# Mutating an antibody Fv against a PilZ domain-containing protein

Target, a PilZ domain-containing protein from a Gammaproteobacteria bacterium: MQMSATENSTQEMRGHSRVEVSEVIRVINRQTGMELGRLVNISDEGFMLLGSQPVSEDNILQLSLEFESGENNTSPIQIGVESLWCHSSNDQTQYWSGFYIIDISDEDLERVRHLTG

Starting Fv, with VH and VL each numbered sequentially: VH: EVQLQESGPSLVKPSQTLSLTCSVTGDSVTSDFWSWIRKFPGNKLEYMGYIDLLGRTYYHPSLKSRISITRDTSKNQYYLQLNSVTTEDTATYYCASSKRDVWGAGTTVTVSS VL: DIVLTQSPATLSVTPGDSVSLSCRASQSVQIFLHWYQQKSHESPRLLIKYTNELLSGIPSRFSGSGSGTDFTLSINSVETEDFGMYFCQQTFLEPLTFGGGTKLEIK

In silico complex, binder last:
């Protein structure tokens, strides 16, 4: 019986709730180079973004979270996701989209966890 | 058509473990976020937690020490266990799909000595 | 935790009246506010998602408005089938939370 992962995750999951993101982080589609939008909230399981174009639901995407820095470049966080939903503003100028993180390196996961806490 | 049905005991004694089953038909238990929600007497709703597509779990912080949500993909079911119950755990318990916006009919559980 | 406060607790109306139900959040939830209906002996049913998006099959007399912290569910010309409990829910930040509900009942 493999129970050790659940014990560790129980202690470490106390801070895994989605939190608002205060710094500007751009969300880029790696296959197309297109900016999907800016990160609005994030956890180690998923995130929301706000952009100017719709995102089709139920797709697997390879994304890059890119930090805006004028003096120090921080390497992008590389993530594989599933697009869960997309909602437009009434005038269709803004789009919120939700994503589920399905593939991320251990190093980049720790970077995401630092953003949450 | 996705359907969810809760099953389990209607009466549990204090300090025991409450165990409920949600049977899912019309979709795979691995295709959605599968939730447990409860409604207390007085119409207060509490989101208890979920199990996701990859089997990861999220639990409400107030329940984290006593709750477990698991699944069995071969039976297409997921489960709630709530340890060390008290009369304050008396509620109607619902299973629910997040993507499909579908709820089970609910099962009322009374915790009484 | 984000607290959602619904008012009034009970709203007594005659069929044909138009009503507004309030949900106020303790902090901004942006557009991530949803409305459920629960009739007697039934499970909750999602009516409106993302503040104002009416689900398929929900009558057009229902509508939602608001943003940030103040949200309204409106029912234009209440029908007898509309009586029951109404709950708001936020999904912007965890833990996900519900409002305390408004009971819509016949006068």
């Amino acid at each position: 019986m493999q129970m050790s992962a659940t014990e560790n995750s129980t202690q470490e999951m106390r801070g895994h709730s989605r939190v608002e993101v205060s710094e500007v982080i751009r969300v880029i589609n790696r296959q197309t180079g297109m900016e999907l939008g800016r990160l609005v909230n994030i956890s180690d399981e998923g995130f929301m973004l706000l952009g100017s174009q719709p995102v089709s639901e139920d797709n697997i995407l390879q994304l890059s979270l890119e930090f805006e820095s004028g003096e120090n470049n921080t390497s992008p966080i590389q993530i594989g996701v599933e697009s869960l939903w997309c909602h437009s503003s009434n005038d269709q100028t803004q789009y919120w989209s939700g994503f589920y993180i399905i593939d991320i390196s251990d190093e980049d996961l720790e970077r995401v966890r630092h953003l949450t806490g | 058509e996705v359907q969810l049905q809760e099953s389990g005991p209607s009466l549990v004694k204090p300090s025991q473990t409450l165990s409920l089953t949600c049977s899912v038909t019309g979709d795979s238990v691995t295709s959605d976020f599968w939730s447990w929600i409860r409604k207390f007497p007085g119409n207060k709703l509490e989101y208890m937690g979920y199990i996701d597509l990859l089997g990861r779990t999220y639990y409400h912080p107030s329940l984290k020490s006593r709750i477990s949500i698991t699944r069995d993909t071969s039976k297409n079911q997921y489960y709630l266990q709530l340890n060390s119950v008290t009369t304050e755990d008396t509620a109607t318990y619902y299973c629910a799909s997040s993507k499909r916006d579908v709820w089970g009919a609910g099962t009322t559980v009374t915790v009484s000595s | 935790d984000i607290v959602l406060t619904q008012s009034p607790a009970t709203l007594s109306v005659t069929p044909g009246d138009s009503v507004s139900l309030s949900c106020r959040a303790s902090q901004s939830v942006q557009i991530f506010l949803h409305w459920y209906q629960q009739k007697s002996h039934e499970s909750p049913r999602l009516l409106i998602k993302y503040t104002n998006e009416l689900l398929s099959g929900i009558p057009s007399r229902f509508s939602g408005s608001g943003s940030g912290t103040d949200f309204t569910l409106s029912i234009n010309s209440v029908e007898t089938e509309d009586f029951g409990m109404y709950f708001c829910q936020q999904t912007f930040l965890e833990p996900l939370t519900f409002g305390g509900g408004t009971k819509l009942e016949i006068k």

All structures and binding outcomes here come from computation, not measurement.

## Round 1: VL E to Y at position 94

VL E94, in CDR-L3, contacts target S17 and hydrogen-bonds to the backbone of target R18. What happens with tyrosine here?

Result: The modelled interface deteriorates, and the Fv cannot be placed reliably. The bulky ring probably cannot reproduce glutamate's backbone bond. The mutation is dropped.

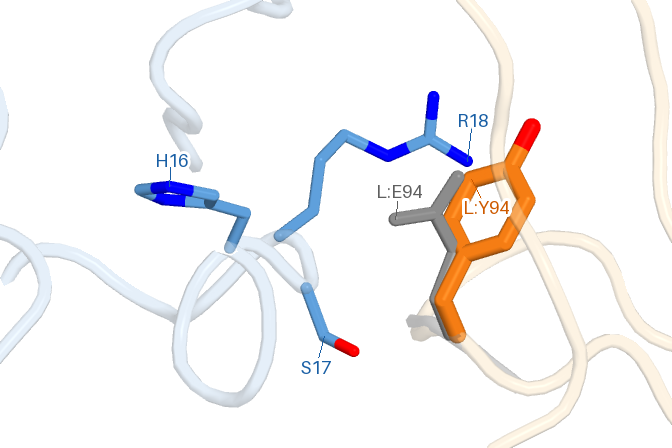
VL E to Y at position 94, overlaid on the earlier pose near target H16, S17 and R18, with the old side chain gray, the new one orange and the target blue. The close-ups each come from a single predicted structure, whose polar contacts are dashed; the discussion ignores those that don't recur across predictions.

## Round 2: VH Y to L at position 50

VH Y50, in CDR-H2, hydrogen-bonds to target E45. How does leucine compare?

Result: The mutation is predicted to be damaging and leaves the pose uncertain. Leucine has no hydroxyl to offer the carboxylate, a likely cause. Tyrosine stays.

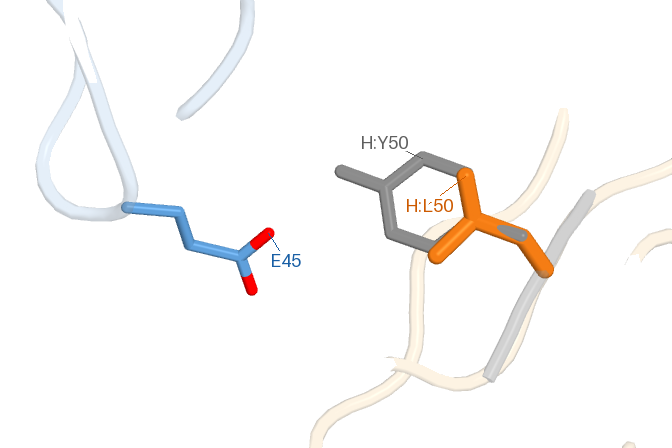
VH Y to L at position 50, overlaid on the earlier pose beside target E45.

## Round 3: VH T to S at position 57

VH T57, in CDR-H2, only grazes target M13 and E45. What does removing its methyl group do?

Result: Serine is predicted to destabilize the complex, and no dependable pose emerges. Such faint contacts explain little, though branching may help shape the loop. Threonine is kept.

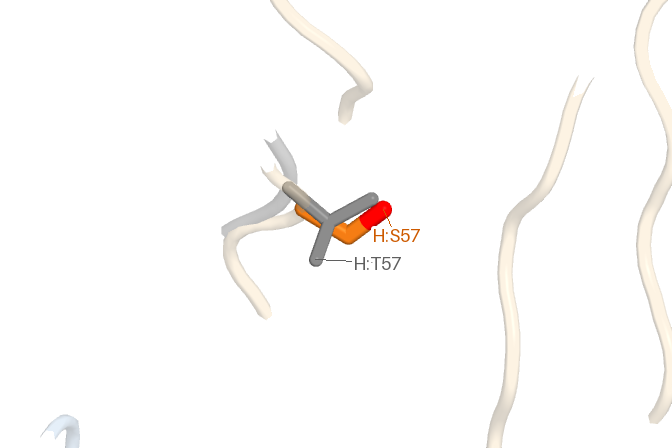
VH T to S at position 57, overlaid on the earlier pose, with no target residue close enough to draw.

## Round 4: VH Y to G at position 59

VH Y59, in CDR-H2, has no lasting contact with the target. What follows from removing its side chain?

Result: The modelled interface improves, and G59 joins the best design so far. Glycine makes no steady contact either, but the pose shifts. VH Y58 now hydrogen-bonds to target S17, while VL E94 rests against target R18 and pairs with it backbone to backbone. The benefit seems indirect, perhaps from extra room or flexibility.

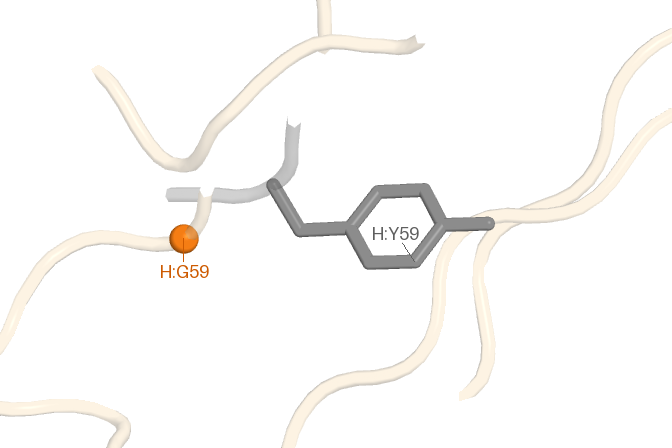
VH Y to G at position 59, with no target residue close enough to draw.

## Round 5: VL E to Q at position 94

VL E94 now lies against target S17 and R18, bonding to the latter's backbone. How does its neutral counterpart fare?

Result: Glutamine is predicted to be severely damaging, with no trustworthy pose, and is discarded. Since size hardly changes, the negative charge probably matters beside this arginine-bearing loop.

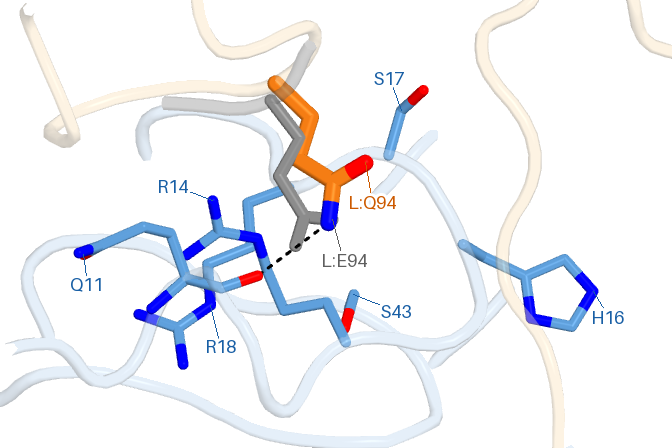
VL E to Q at position 94, with target Q11, R14, H16, S17, R18 and S43.

## Round 6: VL L to Y at position 93

VL L93, in CDR-L3, sits against target V19 and E20. What does a larger, aromatic side chain do?

Result: The modelled interface deteriorates, so leucine remains. Y93 finds no steady partner, and the pose moves. VH Y47 and Y50 pick up contacts near the target's N-terminus, but hydrogen bonds from VH Y58 to target S17 and VL Q30 to target W96 disappear. The ring may be too large for this spot.

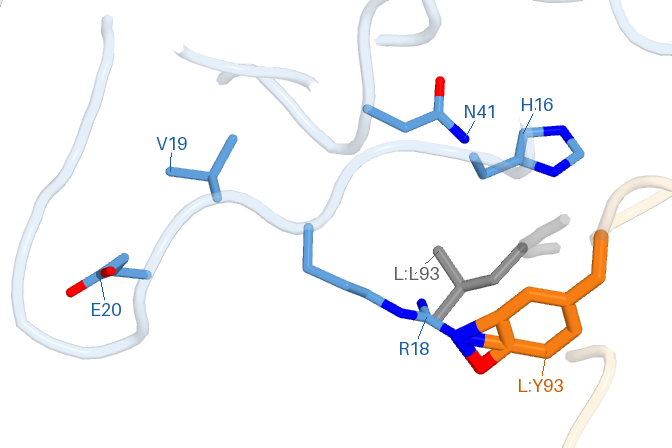
VL L to Y at position 93, with target H16, R18, V19, E20 and N41.

## Round 7: VH T to V at position 57

In the best design so far, VH T57 touches target T10. What if a methyl replaces its hydroxyl?

Result: Valine is predicted to be advantageous and is carried forward. It nestles against target M13 and forms a backbone-to-backbone hydrogen bond with target R14. Together with the serine result, this suggests that a branched, nonpolar side chain suits the neighboring methionine.

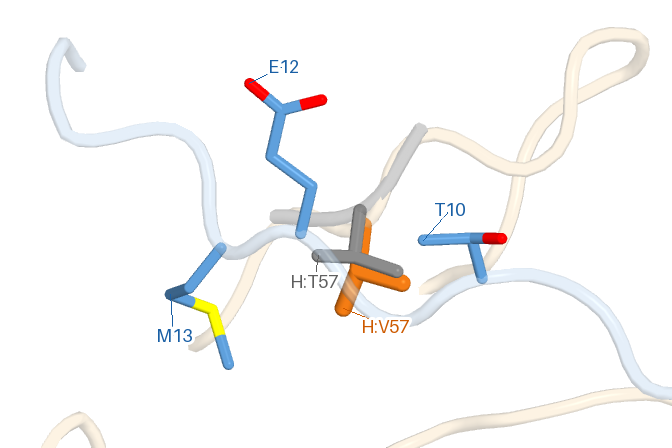
VH T to V at position 57, with target T10, E12 and M13.

## Round 8: VL I to T at position 31

VL I31, in CDR-L1, leans on the rings of target H87 and W96. How does threonine do there?

Result: The modelled interface deteriorates sharply, and the pose becomes unreliable. Smaller and more polar, threonine probably covers these rings poorly. Isoleucine is retained.

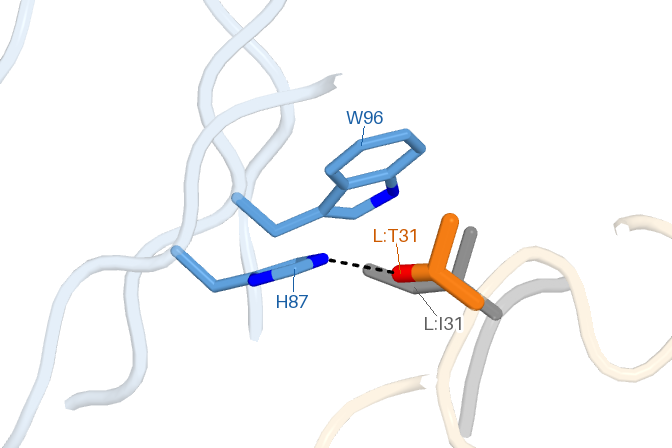
VL I to T at position 31, with target H87 and W96.

## Round 9: VH G to L at position 59 and VL E to Y at position 94

VH G59 just brushes target M13, while VL E94 holds target S17 and R18. What comes of enlarging both?

Result: The pair is predicted to destabilize the complex greatly, leaving no credible pose, and is dropped. Y94 was unfavorable alone in round 1 and may be again, but leucine's share cannot be separated out.

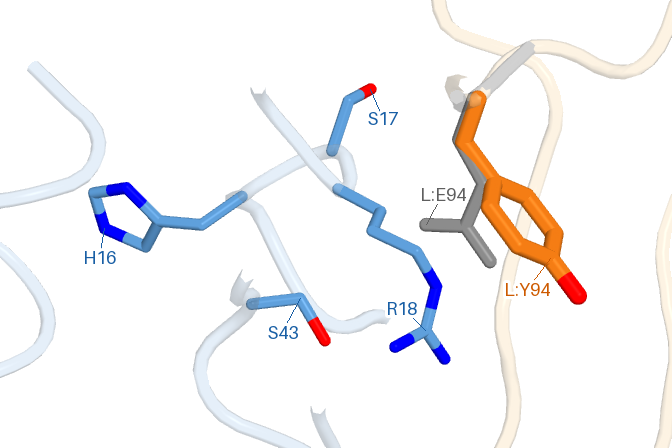
VL E to Y at position 94, overlaid on the earlier pose near target H16, S17, R18 and S43.

## Round 10: VH V to T at position 57 and VL L to F at position 96

VH V57 engages target M13 and R14, whereas VL L96, in CDR-L3, has no consistent target contact. How do the two mutations fare together?

Result: A steep deterioration is predicted, with the Fv's placement in doubt, so neither is kept. Threonine undoes round 7's gain and phenylalanine might crowd its neighbors, but the latter is not tested alone.

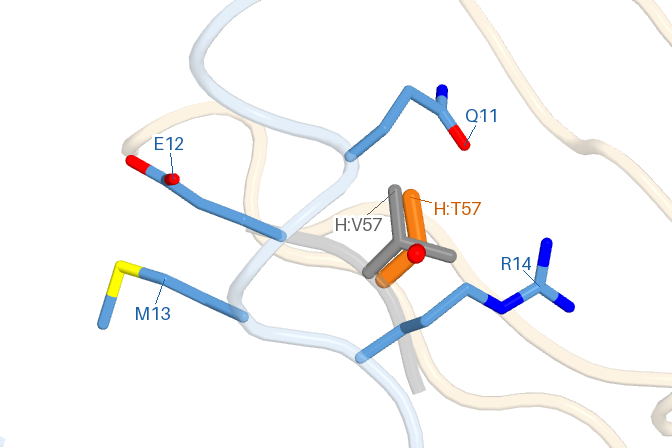
VH V to T at position 57, with target Q11, E12, M13 and R14.

## Round 11: VL F to D at position 92

VL F92, in CDR-L3, covers target E20, V40, N41 and M48, and its backbone hydrogen-bonds to N41. What is the effect of aspartate?

Result: Aspartate is predicted to be highly damaging and yields no convincing pose. It would put a negative charge near target E20 and probably leave V40 and M48 uncovered. F92 stays.

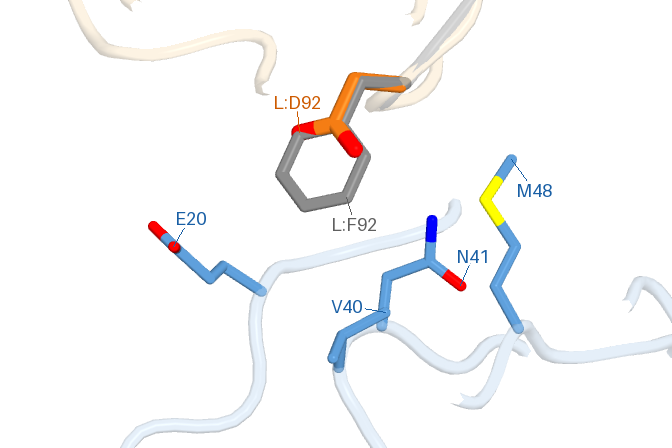
VL F to D at position 92, overlaid on the earlier pose near target E20, V40, N41 and M48.

## Round 12: VL F to I at position 92

VL F92 still spans the same four target residues. How does a nonpolar replacement compare?

Result: Again the modelled interface deteriorates badly, without a reliable pose, and phenylalanine is kept. Hydrophobicity alone appears insufficient, and the ring's reach and flat shape probably count.

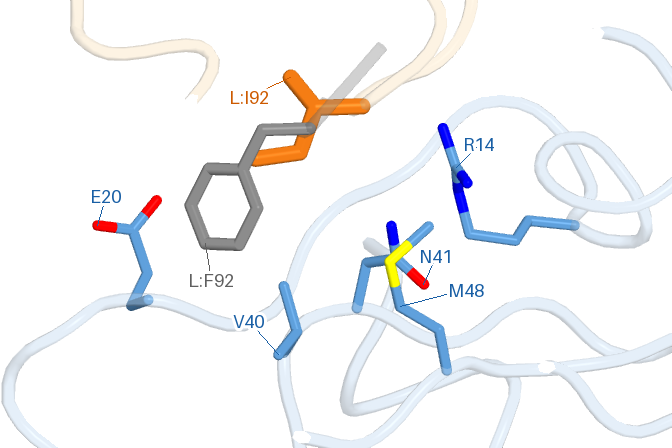
VL F to I at position 92, with target R14, E20, V40, N41 and M48.

## Round 13: VH F to K at position 33 and VH L to R at position 53

VH F33, in CDR-H1, rests on target L84 and Y100, and VH L53, in CDR-H2, skims Y100. What do two positive charges bring?

Result: Together they are predicted to stabilize the complex, and both are adopted. K33 forms a salt bridge with target E45, despite the like charge of target R18 nearby. R53 forms one with target E82, lies against Y100 and hydrogen-bonds to it through the backbone. VH Y50 loses its bond to E45, and VL F92 its contact with target M48. Charge pairing probably outweighs these losses, though neither mutation can be credited alone.

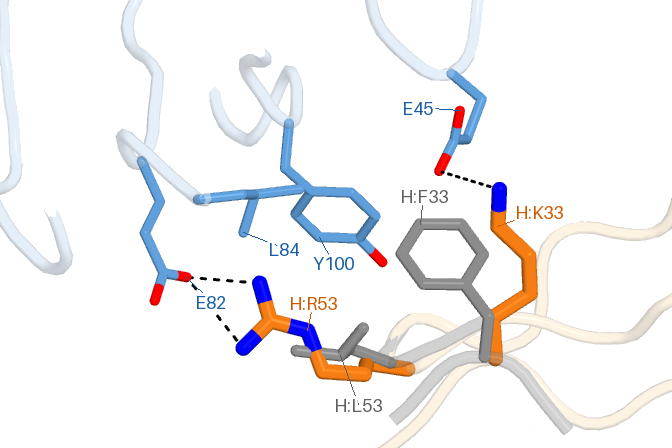
VH F to K at position 33 and L to R at position 53, with target E45, E82, L84 and Y100.

## Round 14: VH L to I at position 54 and VH Y to S at position 58

In CDR-H2, VH L54 contacts target Y100 and VH Y58 contacts target S17, each with a hydrogen bond, L54's through the backbone. What happens when both change?

Result: The combination is predicted to be very damaging and is set aside. The pose shifts, I54 has no stable contact, and S58 scarcely reaches target M13 and S17. VH Y50 regains its bond to target E45, but VH D52, R53 and R56 each lose an interaction with target Y100 or I101. Either mutation could be unsettling the loop.

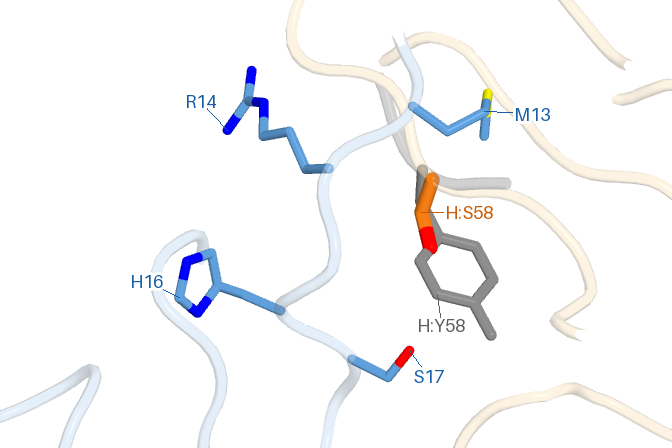
VH Y to S at position 58, with target M13, R14, H16 and S17.

## Round 15: VL F to L at position 32

VL F32, in CDR-L1, fits against target M48, W85 and W96. What does the smaller leucine do?

Result: The modelled interface improves, and L32 enters the best design so far. It keeps M48 and W85 but gives up W96, and VH Y58 loses its bond to target S17. Meanwhile VL Q30 and F92 reach M48, and VL Y50 reaches W85. Less bulk may let these neighbors settle closer.

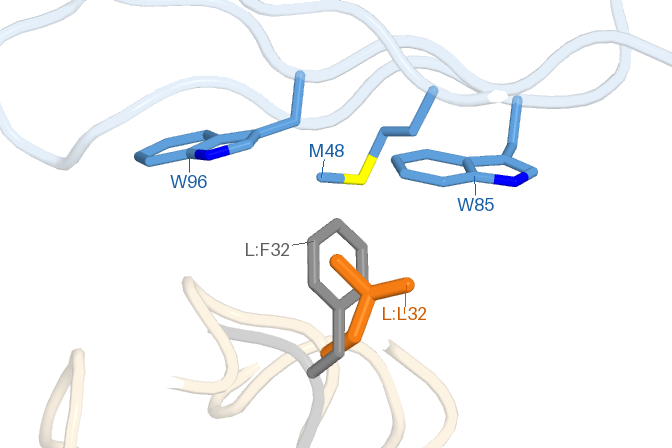
VL F to L at position 32, with target M48, W85 and W96.

## Round 16: VH R to W at position 56

VH R56, in CDR-H2, lies against target E45 and Y100, hydrogen-bonding to Y100 and the backbones of target D44 and I101. How does tryptophan fare?

Result: It is predicted to destabilize the complex strongly, so arginine stays. W56 contacts only target R14. VH Y50 bonds to E45 again, while VL E53 stops packing against target H87. Tryptophan likely cannot replace arginine's charge and multiple hydrogen-bond donors.

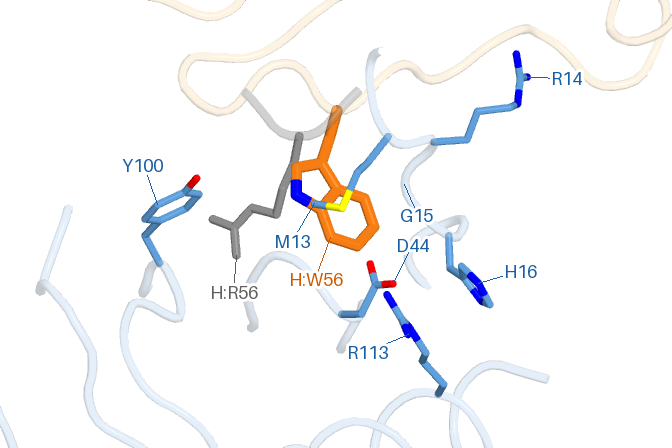
VH R to W at position 56, with target M13, R14, G15, H16, D44, Y100 and R113.

## The final design

The best design overall comes from round 15. It carries VH K33, R53, V57 and G59 with VL L32, and its modelled interface is confidently placed and greatly improved over the start.

Final sequences: VH: EVQLQESGPSLVKPSQTLSLTCSVTGDSVTSDKWSWIRKFPGNKLEYMGYIDRLGRVYGHPSLKSRISITRDTSKNQYYLQLNSVTTEDTATYYCASSKRDVWGAGTTVTVSS VL: DIVLTQSPATLSVTPGDSVSLSCRASQSVQILLHWYQQKSHESPRLLIKYTNELLSGIPSRFSGSGSGTDFTLSINSVETEDFGMYFCQQTFLEPLTFGGGTKLEIK

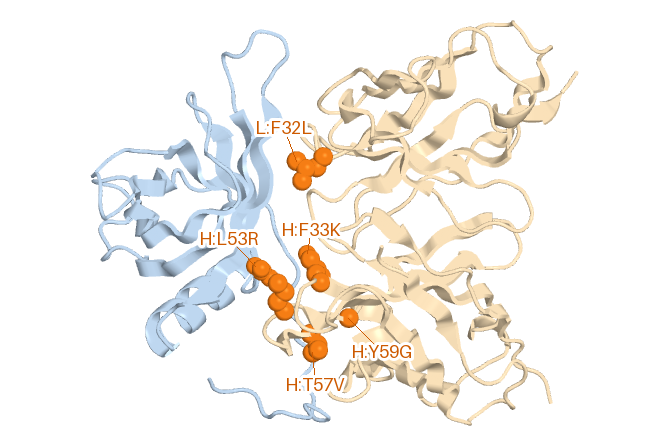
The final complex, with the target pale blue, the Fv pale orange and side chains that differ from the start as orange spheres.

## What does this target want from a binder?

Around target E45, E82 and Y100, the predictions favor positive, hydrogen-bonding side chains: VH R56, plus K33 and R53 as a pair. VH D52 and L54 also hold Y100. Along the target's M13 to E20 loop, they favor branched, nonpolar VH V57, acidic VL E94, which ends up in a salt bridge with target R14, and modestly sized VL L93. Nearby, they prefer glycine to tyrosine at VH 59.

On the target's strands, the predictions favor well-fitted nonpolar side chains: aromatic VL F92 over V40 and M48, VL I31 against H87 and W96, and the smaller VL L32 against M48 and W85.

They argue against removing the charge at VH 56 or VL 94, losing the ring at VL 92, enlarging VL 93, putting small polar residues at VL 31 or VH 57, and changing VH 54 and 58 together to isoleucine and serine. Leucine at VH 50 is also disfavored, at least in the starting design.